The target is the DnaB-like helicase N terminal domain protein from Orientia tsutsugamushi.

Target sequence: MEKDLAKIAPSNIQAEQMILGAILINNRALYNINEFLLPEHFYEPLHGKIYKSINLIISKGISATVISLKKYARQ

Starting nanobody, numbered sequentially: QVQLQESGGGLVQAGGSLRLSCAASGSIVSKSWATWYRQAPGKQREWVATMQRNGGTYYASSVEGRFTLSRDNAKNTVYLQMNSLKPEDTAVYYCNLGNKSDNYWGQGTQVTVSS

In silico complex, binder last:
Amino acid sequence: MEKDLAKIAPSNIQAEQMILGAILINNRALYNINEFLLPEHFYEPLHGKIYKSINLIISKGISATVISLKKYARQ
Amino acid sequence: QVQLQESGGGLVQAGGSLRLSCAASGSIVSKSWATWYRQAPGKQREWVATMQRNGGTYYASSVEGRFTLSRDNAKNTVYLQMNSLKPEDTAVYYCNLGNKSDNYWGQGTQVTVSS
């Protein structure tokens, strides 16, 4: 129980944000990241939902950007 | 050098089923995202479904629940099972295999759904 508190540290949230940002900067990075990372691996559930939306957008052949994420992630 | 060949298209009555195949000439299916697109005459090409390399699948809302992606890595083939077909599903269906470096396209297979 207490051994898991250090793994909840803010650095996990920041690392998750950096991963999502990197994919939005370079969508082709998702081809490598997708091999290891699933939406349920995110500590912050919202980050997992955003990741799933990015996967959907890129799967459609659309560039994942902040704009397209807002447009298509509402589905 | 890698070539993709779609097959399994044809004429079917509404409510019927077809299974499309996308066969690759090289061992690339396990390394790629597989995507189906379709294009009806006079319309823009429409995304249908994608299977990511990890096996995750995503579907256009117009086909979700009716179409199912699968693959057979040993046969280097991706399948699109299409059930409960509707006239608006009429189109040429294209297979795409993509990875970080490459994109491969097939020539398309015609699907025609009569009312």

All structures and binding outcomes here are computed predictions, not measurements.

## Step 1

The p.Gln52Asn/p.Gly98Tyr variant is predicted to be less able to bind the target than the starting design, which remains the reference. Binder Gln52, in CDR2, hydrogen-bonds to target Asn34 and Asn55, while Gly98 in CDR3 only grazes target Tyr31. The variant has no reliable pose, but the shorter asparagine may fall short of its partners, or tyrosine may crowd the interface.

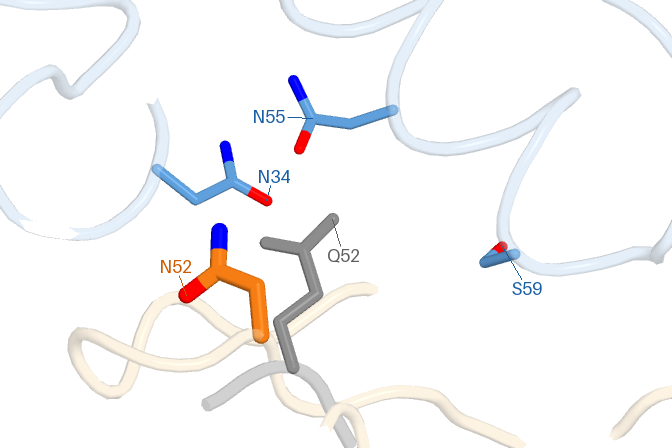
Binder p.Gln52Asn beside target Asn34, Asn55 and Ser59, with the old side chain gray, the new one orange and target residues blue. In every panel, a dashed line is a polar contact in that particular model; the description keeps to bonds found in a majority of the models.

## Step 2

When p.Thr35Arg/p.Asn54Asp/p.Tyr58Phe/p.Asn99Leu is applied, binding is expected to weaken. In the reference, binder Asn54 hydrogen-bonds to the backbone of target Asn34, and binder Thr35 lightly meets target Ser59. Aspartate lacks asparagine's donor group, and arginine needs much more room than threonine. Either could matter, though the new contacts are uncertain.

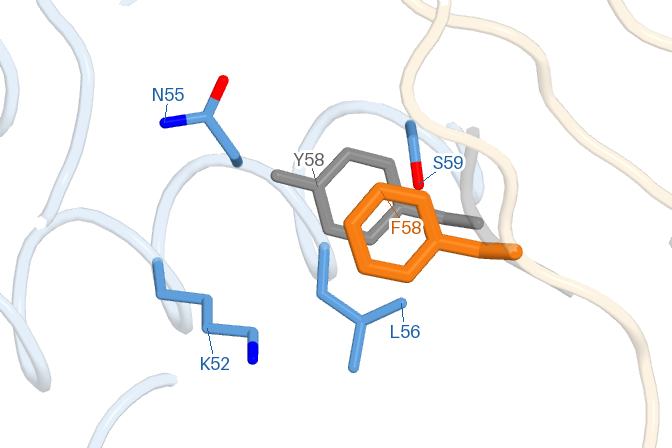
Binder p.Tyr58Phe beside target Asn55, Leu56 and Ser59.

## Step 3

The combination p.Thr35Ala/p.Thr50Ile/p.Arg53Tyr/p.Lys100Thr appears detrimental to modelled binding. In the reference's CDR2, Thr50 hydrogen-bonds to the backbone of target Ser59, and Arg53 forms a salt bridge with target Glu35. No dependable pose emerges, but isoleucine lacks the hydroxyl for the first interaction and tyrosine lacks the charge for the second.

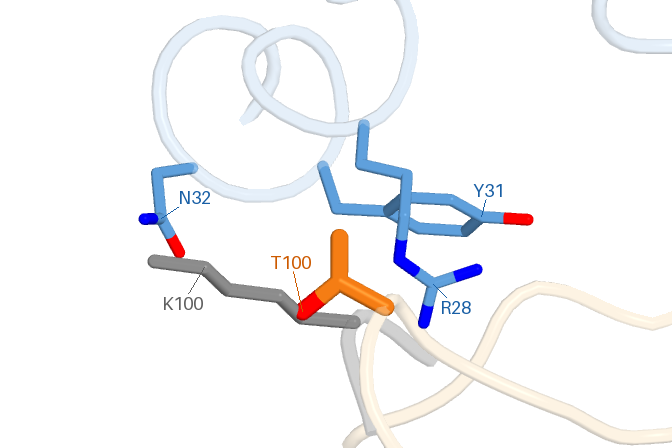
Binder p.Lys100Thr overlaid on the reference pose, near target Arg28, Tyr31 and Asn32.

## Step 4

For p.Thr50Ser/p.Arg53Leu/p.Asn99Glu/p.Lys100Arg, the prediction is essentially no change from the reference, which is retained. Binder Ser50 keeps a hydroxyl and the bond to target Ser59. Binder Leu53 gives up the salt bridge but still rests against target Glu35, and its backbone bonds to target Asn34. Binder Arg100 adds packing against target Asn32. Gains and losses may cancel, and the salt bridge seems dispensable in this combination.

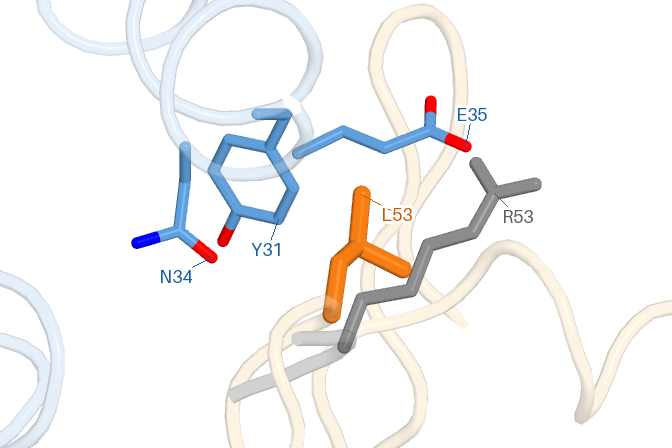
Binder p.Arg53Leu beside target Tyr31, Asn34 and Glu35.

## Step 5

Predicted affinity after p.Arg53Thr/p.Tyr58Met/p.Asn99Thr/p.Lys100Arg is improved, and this variant becomes the reference. The binder's flexible Met58 keeps tyrosine's packing against target Asn55 and Leu56 and extends it to Ser59. Binder positions 99 and 100 keep their backbone bonds to target Arg28, while the branched, donor-rich tip of arginine offers more than lysine: Arg100 also lies against target Arg28 and hydrogen-bonds to target Asn32. These gains plausibly outweigh the salt bridge lost at binder position 53, though no mutation is isolated.

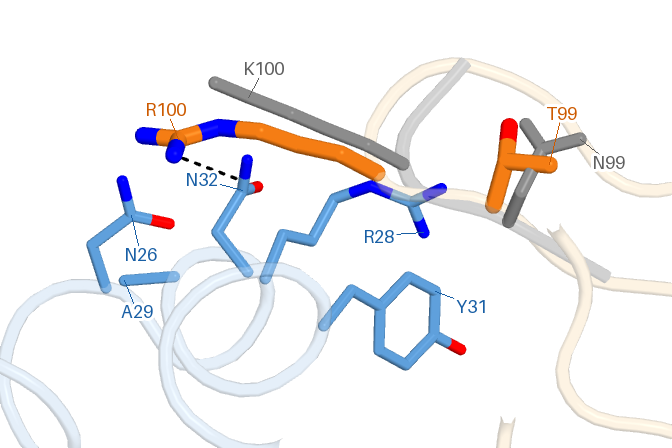
Binder p.Asn99Thr/p.Lys100Arg beside target Arg28, Tyr31 and Asn32.

## Step 6

The p.Thr53Tyr/p.Asn54Asp variant is predicted to be far less able to bind than the new reference. Binder Thr53 only brushes target Asn34 and Glu35, whereas binder Asn54 bonds to both the backbone and side chain of target Asn34. The variant cannot be placed reliably. Aspartate may remove a donor and repel target Glu35, and tyrosine may be too bulky.

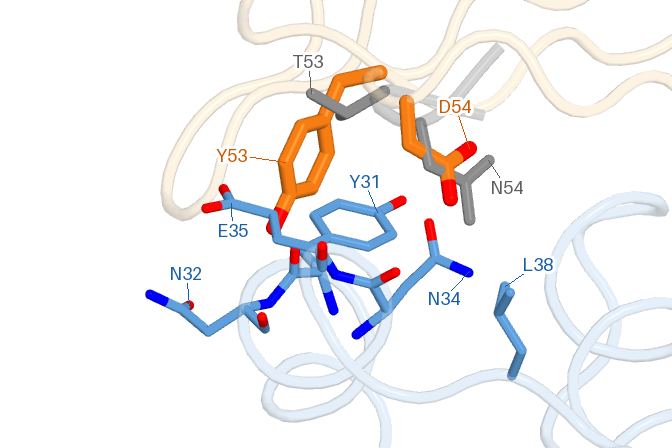
Binder p.Thr53Tyr/p.Asn54Asp overlaid on the reference pose, near target Asn34 and Glu35.

## Step 7

With p.Thr35Asp/p.Gln52Asn/p.Met58Thr/p.Asp102Leu applied, binding is expected to weaken sharply. Binder Thr35 and Asp102 hardly meet the target, but Gln52 and Met58 together engage target Asn34, Asn55, Leu56 and Ser59. Shortening both may put that surface out of reach, although there is no trustworthy pose to confirm it.

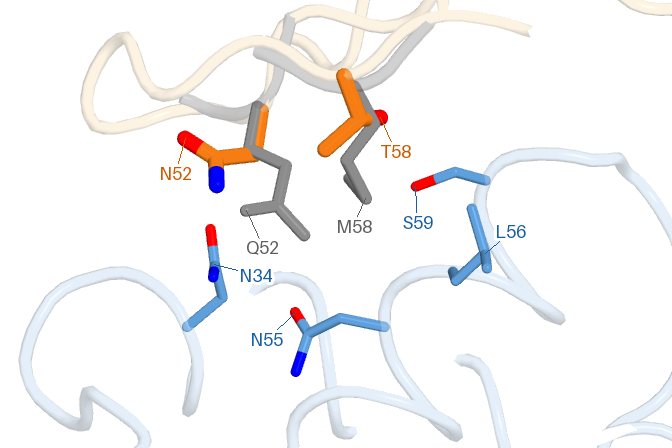
Binder p.Gln52Asn/p.Met58Thr overlaid on the reference pose, near target Asn34, Asn55, Leu56 and Ser59.

## Step 8

The pair p.Ser32Tyr/p.Gly98Arg appears highly beneficial to modelled binding and is carried into the reference. Where glycine offered no side chain, binder Arg98 hydrogen-bonds to target Tyr31 and to the backbone of target Ile58 and Ser59. The latter two lie near the end of a helix, where exposed carbonyls typically suit a positively charged donor. Framework Tyr37 also gains a bond to the backbone of target Lys60, while the backbones of binder Thr99 and Arg100 lose theirs to target Arg28.

Binder position 32, in CDR1, makes no persistent target contact before or after. Arg98 is therefore the likelier contributor, but the two mutations are not tested separately.

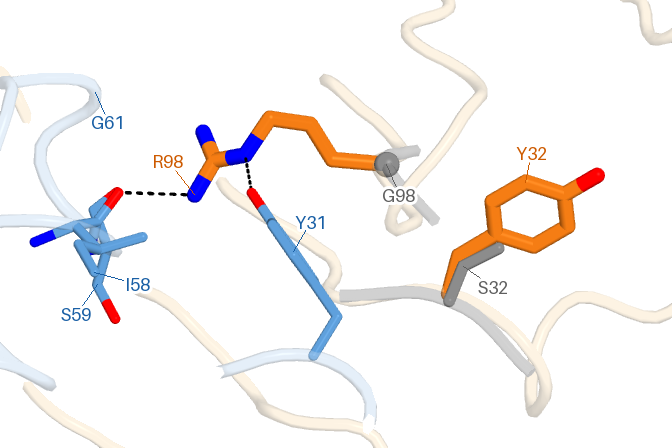
Binder p.Ser32Tyr/p.Gly98Arg with target Tyr31, Ile58 and Ser59.

## Step 9

For p.Thr50Asn/p.Gln52Asn/p.Met58Tyr/p.Arg100Ser, the prediction is a large regression from the reference. The three CDR2 mutations alter residues that hold target Asn34, Asn55, Leu56 and Ser59. Serine is also probably too short to replace binder Arg100 against target Arg28 and Tyr31. With the pose uncertain, these effects cannot be separated.

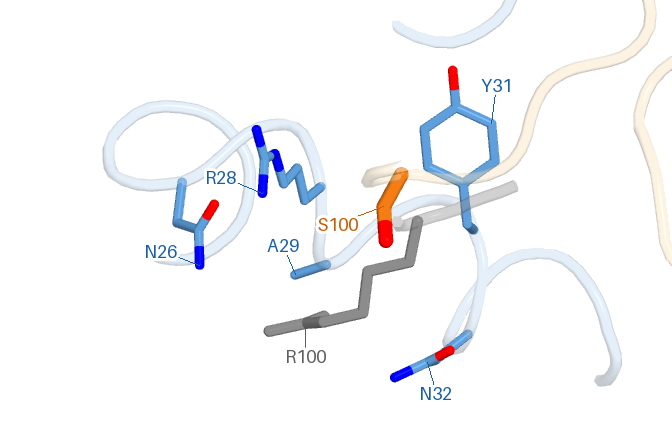
Binder p.Arg100Ser overlaid on the reference pose, near target Arg28, Tyr31 and Asn32.

## Step 10

Computed affinity after p.Gln52Lys/p.Thr53Lys/p.Arg98Tyr/p.Thr99Lys is greatly reduced. No convincing complex forms in the model. Tyrosine is unlikely to reproduce binder Arg98's bridge between target Tyr31 and the helix end, and lysine, unlike binder Gln52, cannot accept a hydrogen bond from the target's asparagines.

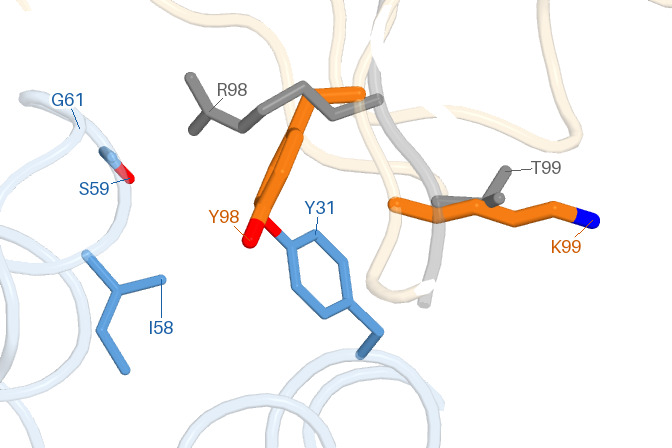
Binder p.Arg98Tyr/p.Thr99Lys overlaid on the reference pose, near target Tyr31, Ile58 and Ser59.

## Step 11

The p.Trp33Met/p.Gln52Leu/p.Arg98Tyr/p.Arg100Gln variant is predicted to be far less able to bind the target. In the reference, the broad ring of CDR1 Trp33 lies against target Leu30, Tyr31, Asn34, Ile58 and Ser59. The variant docks differently: its Met33 only skims target Ile19 and Leu37, its Leu52 meets target Ile33, its Tyr98 meets target Asn12, and its Gln100 reaches target Glu40 and His41. The move suggests that too few anchors remain for the original site.

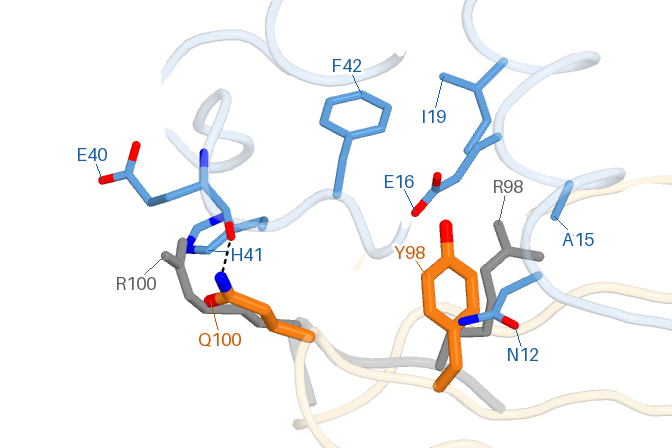
Binder p.Arg98Tyr/p.Arg100Gln near target Asn12, Glu40 and His41, with the reference overlaid on the variant's pose.

## Step 12

When p.Thr50Met/p.Met58Ile/p.Arg98Val/p.Arg100Met is applied, binding is expected to weaken greatly. Binder Thr50, Arg98 and Arg100 all use their side chains to hydrogen-bond to the target backbone, and their hydrophobic replacements have no equivalent donors. That is a plausible cause, though the variant's placement is unresolved.

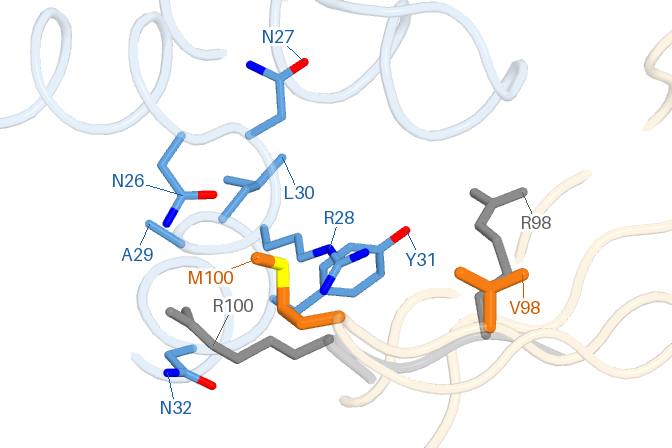
Binder p.Arg98Val/p.Arg100Met overlaid on the reference pose, near target Arg28, Tyr31 and Asn32.

## Step 13

The set p.Ile28Thr/p.Thr57Ile/p.Ser101Asn/p.Asn103Glu appears beneficial to modelled binding, and all four mutations enter the reference. None of these binder positions has a steady target contact beforehand, and afterwards only Asn101 grazes target Arg28. Elsewhere, hydrogen bonds appear from binder Thr53 to target Glu35 and from binder Asn54 to target Asn34. The loops may settle differently, but contacts at the mutated sites do not explain the gain.

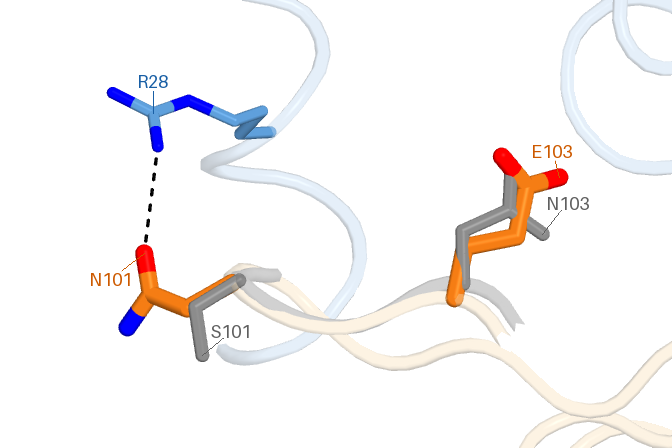
Binder p.Ser101Asn/p.Asn103Glu with target Arg28.

## Step 14

For p.Arg98Ser/p.Thr99Gln/p.Arg100Lys/p.Asn101Phe, the prediction is a steep regression from the updated reference. Binder Ser98 still touches target Tyr31 but makes none of arginine's hydrogen bonds, and framework Tyr37 loses its bond to target Lys60. Binder Lys100 stays on target Arg28 but gives up target Tyr31 and Asn32. Binder positions 99 and 101 remain marginal, which points to the lost arginines as the likely cause.

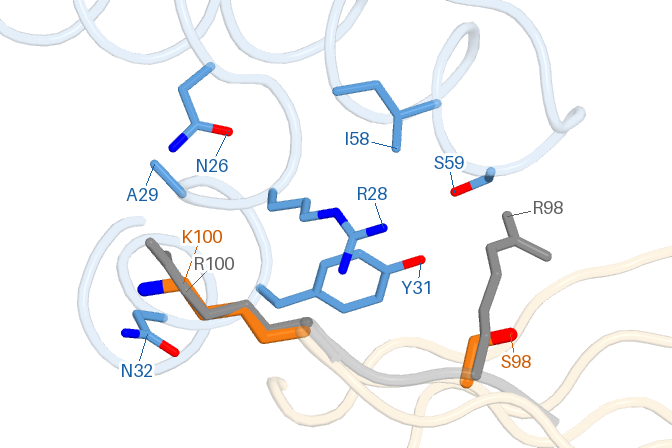
Binder p.Arg98Ser/p.Arg100Lys beside target Arg28, Tyr31, Asn32, Ile58 and Ser59.

## Step 15

Predicted affinity after p.Asn54Gly/p.Arg98Gln/p.Thr99Ala/p.Arg100Lys is much reduced. Binder Gln98 rests against target Tyr31 without arginine's hydrogen bonds, so polarity alone seems insufficient there. Binder Lys100 touches target Asn32 without bonding to it, and binder Gly54 holds target Asn34 only through its own backbone. The bonds from binder Tyr37 and Thr53 disappear too.

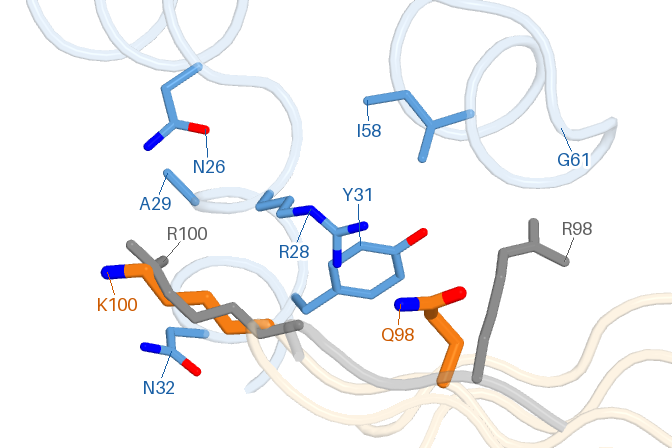
Binder p.Arg98Gln/p.Arg100Lys beside target Arg28, Tyr31, Asn32 and Ile58.

## Step 16

The p.Thr53Tyr/p.Arg98Met variant is expected to be far less able to bind the target. Methionine is long and flexible like binder Arg98 but lacks its charge and donors, while tyrosine replaces the small residue bonded to target Glu35. Without a reliable pose, either could be responsible.

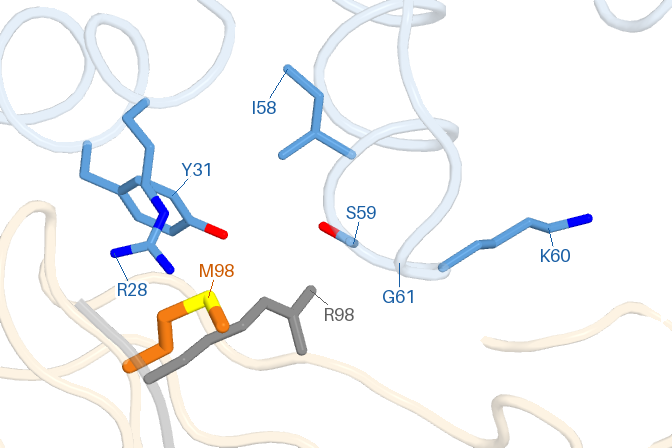
Binder p.Arg98Met beside target Tyr31, Ile58 and Ser59.

## Step 17

With p.Thr50Pro/p.Thr99Arg/p.Arg100Glu/p.Asn101Asp applied, binding is predicted to weaken sharply. Proline removes the hydroxyl that bonds to target Ser59 and may distort the binder's strand. Glutamate reverses the charge of binder Arg100 and cannot donate to the backbone of target Arg28. Both explanations are tentative because the model settles on no clear pose.

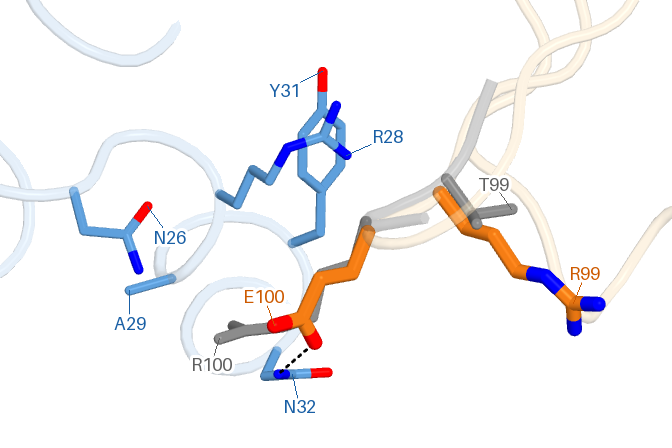
Binder p.Thr99Arg/p.Arg100Glu beside target Arg28, Tyr31 and Asn32.

## What the predictions favor

The best design is the step 13 variant, which accumulates the mutations of steps 5, 8 and 13 and is predicted to bind far better than the start.

Final sequence: QVQLQESGGGLVQAGGSLRLSCAASGSTVSKYWATWYRQAPGKQREWVATMQTNGGIMYASSVEGRFTLSRDNAKNTVYLQMNSLKPEDTAVYYCNLRTRNDEYWGQGTQVTVSS

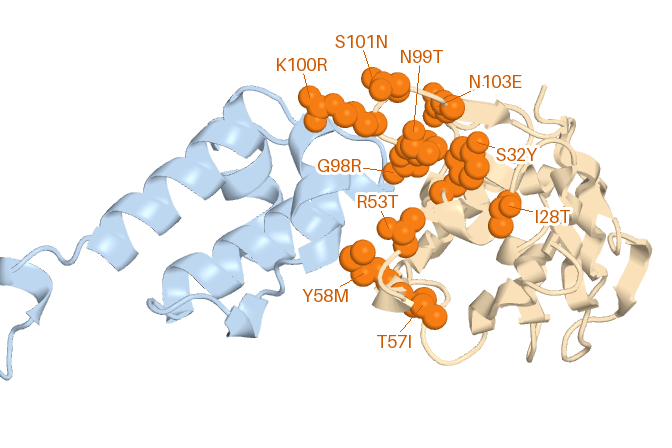
The final complex, with the target pale blue, the binder pale orange and side chains that differ from the start as orange spheres.

The predictions favor an aromatic core surrounded by hydrogen-bond donors, many aimed at the target backbone. Binder Trp33 spans the helical segments around target Tyr31 and Ser59, while binder Trp47 and Met58 cover target Leu56 and Ser59, and binder Tyr37 bonds to target Lys60. In CDR3, arginine is favored at 98, linking target Tyr31 to the backbone of Ile58 and Ser59, and at 100, engaging target Arg28, Tyr31 and Asn32. In CDR2, the preference is for a small hydroxyl side chain at 50, glutamine at 52 to reach target Asn34 and Asn55, and asparagine at 54. Threonine suffices at binder position 53, beside target Glu35.

The predictions argue against replacing either arginine, shortening binder Gln52, removing the hydroxyl at 50, or placing tyrosine at 53 or aspartate at 54. Every step changes several residues, so each of these preferences is an inference from combined mutations.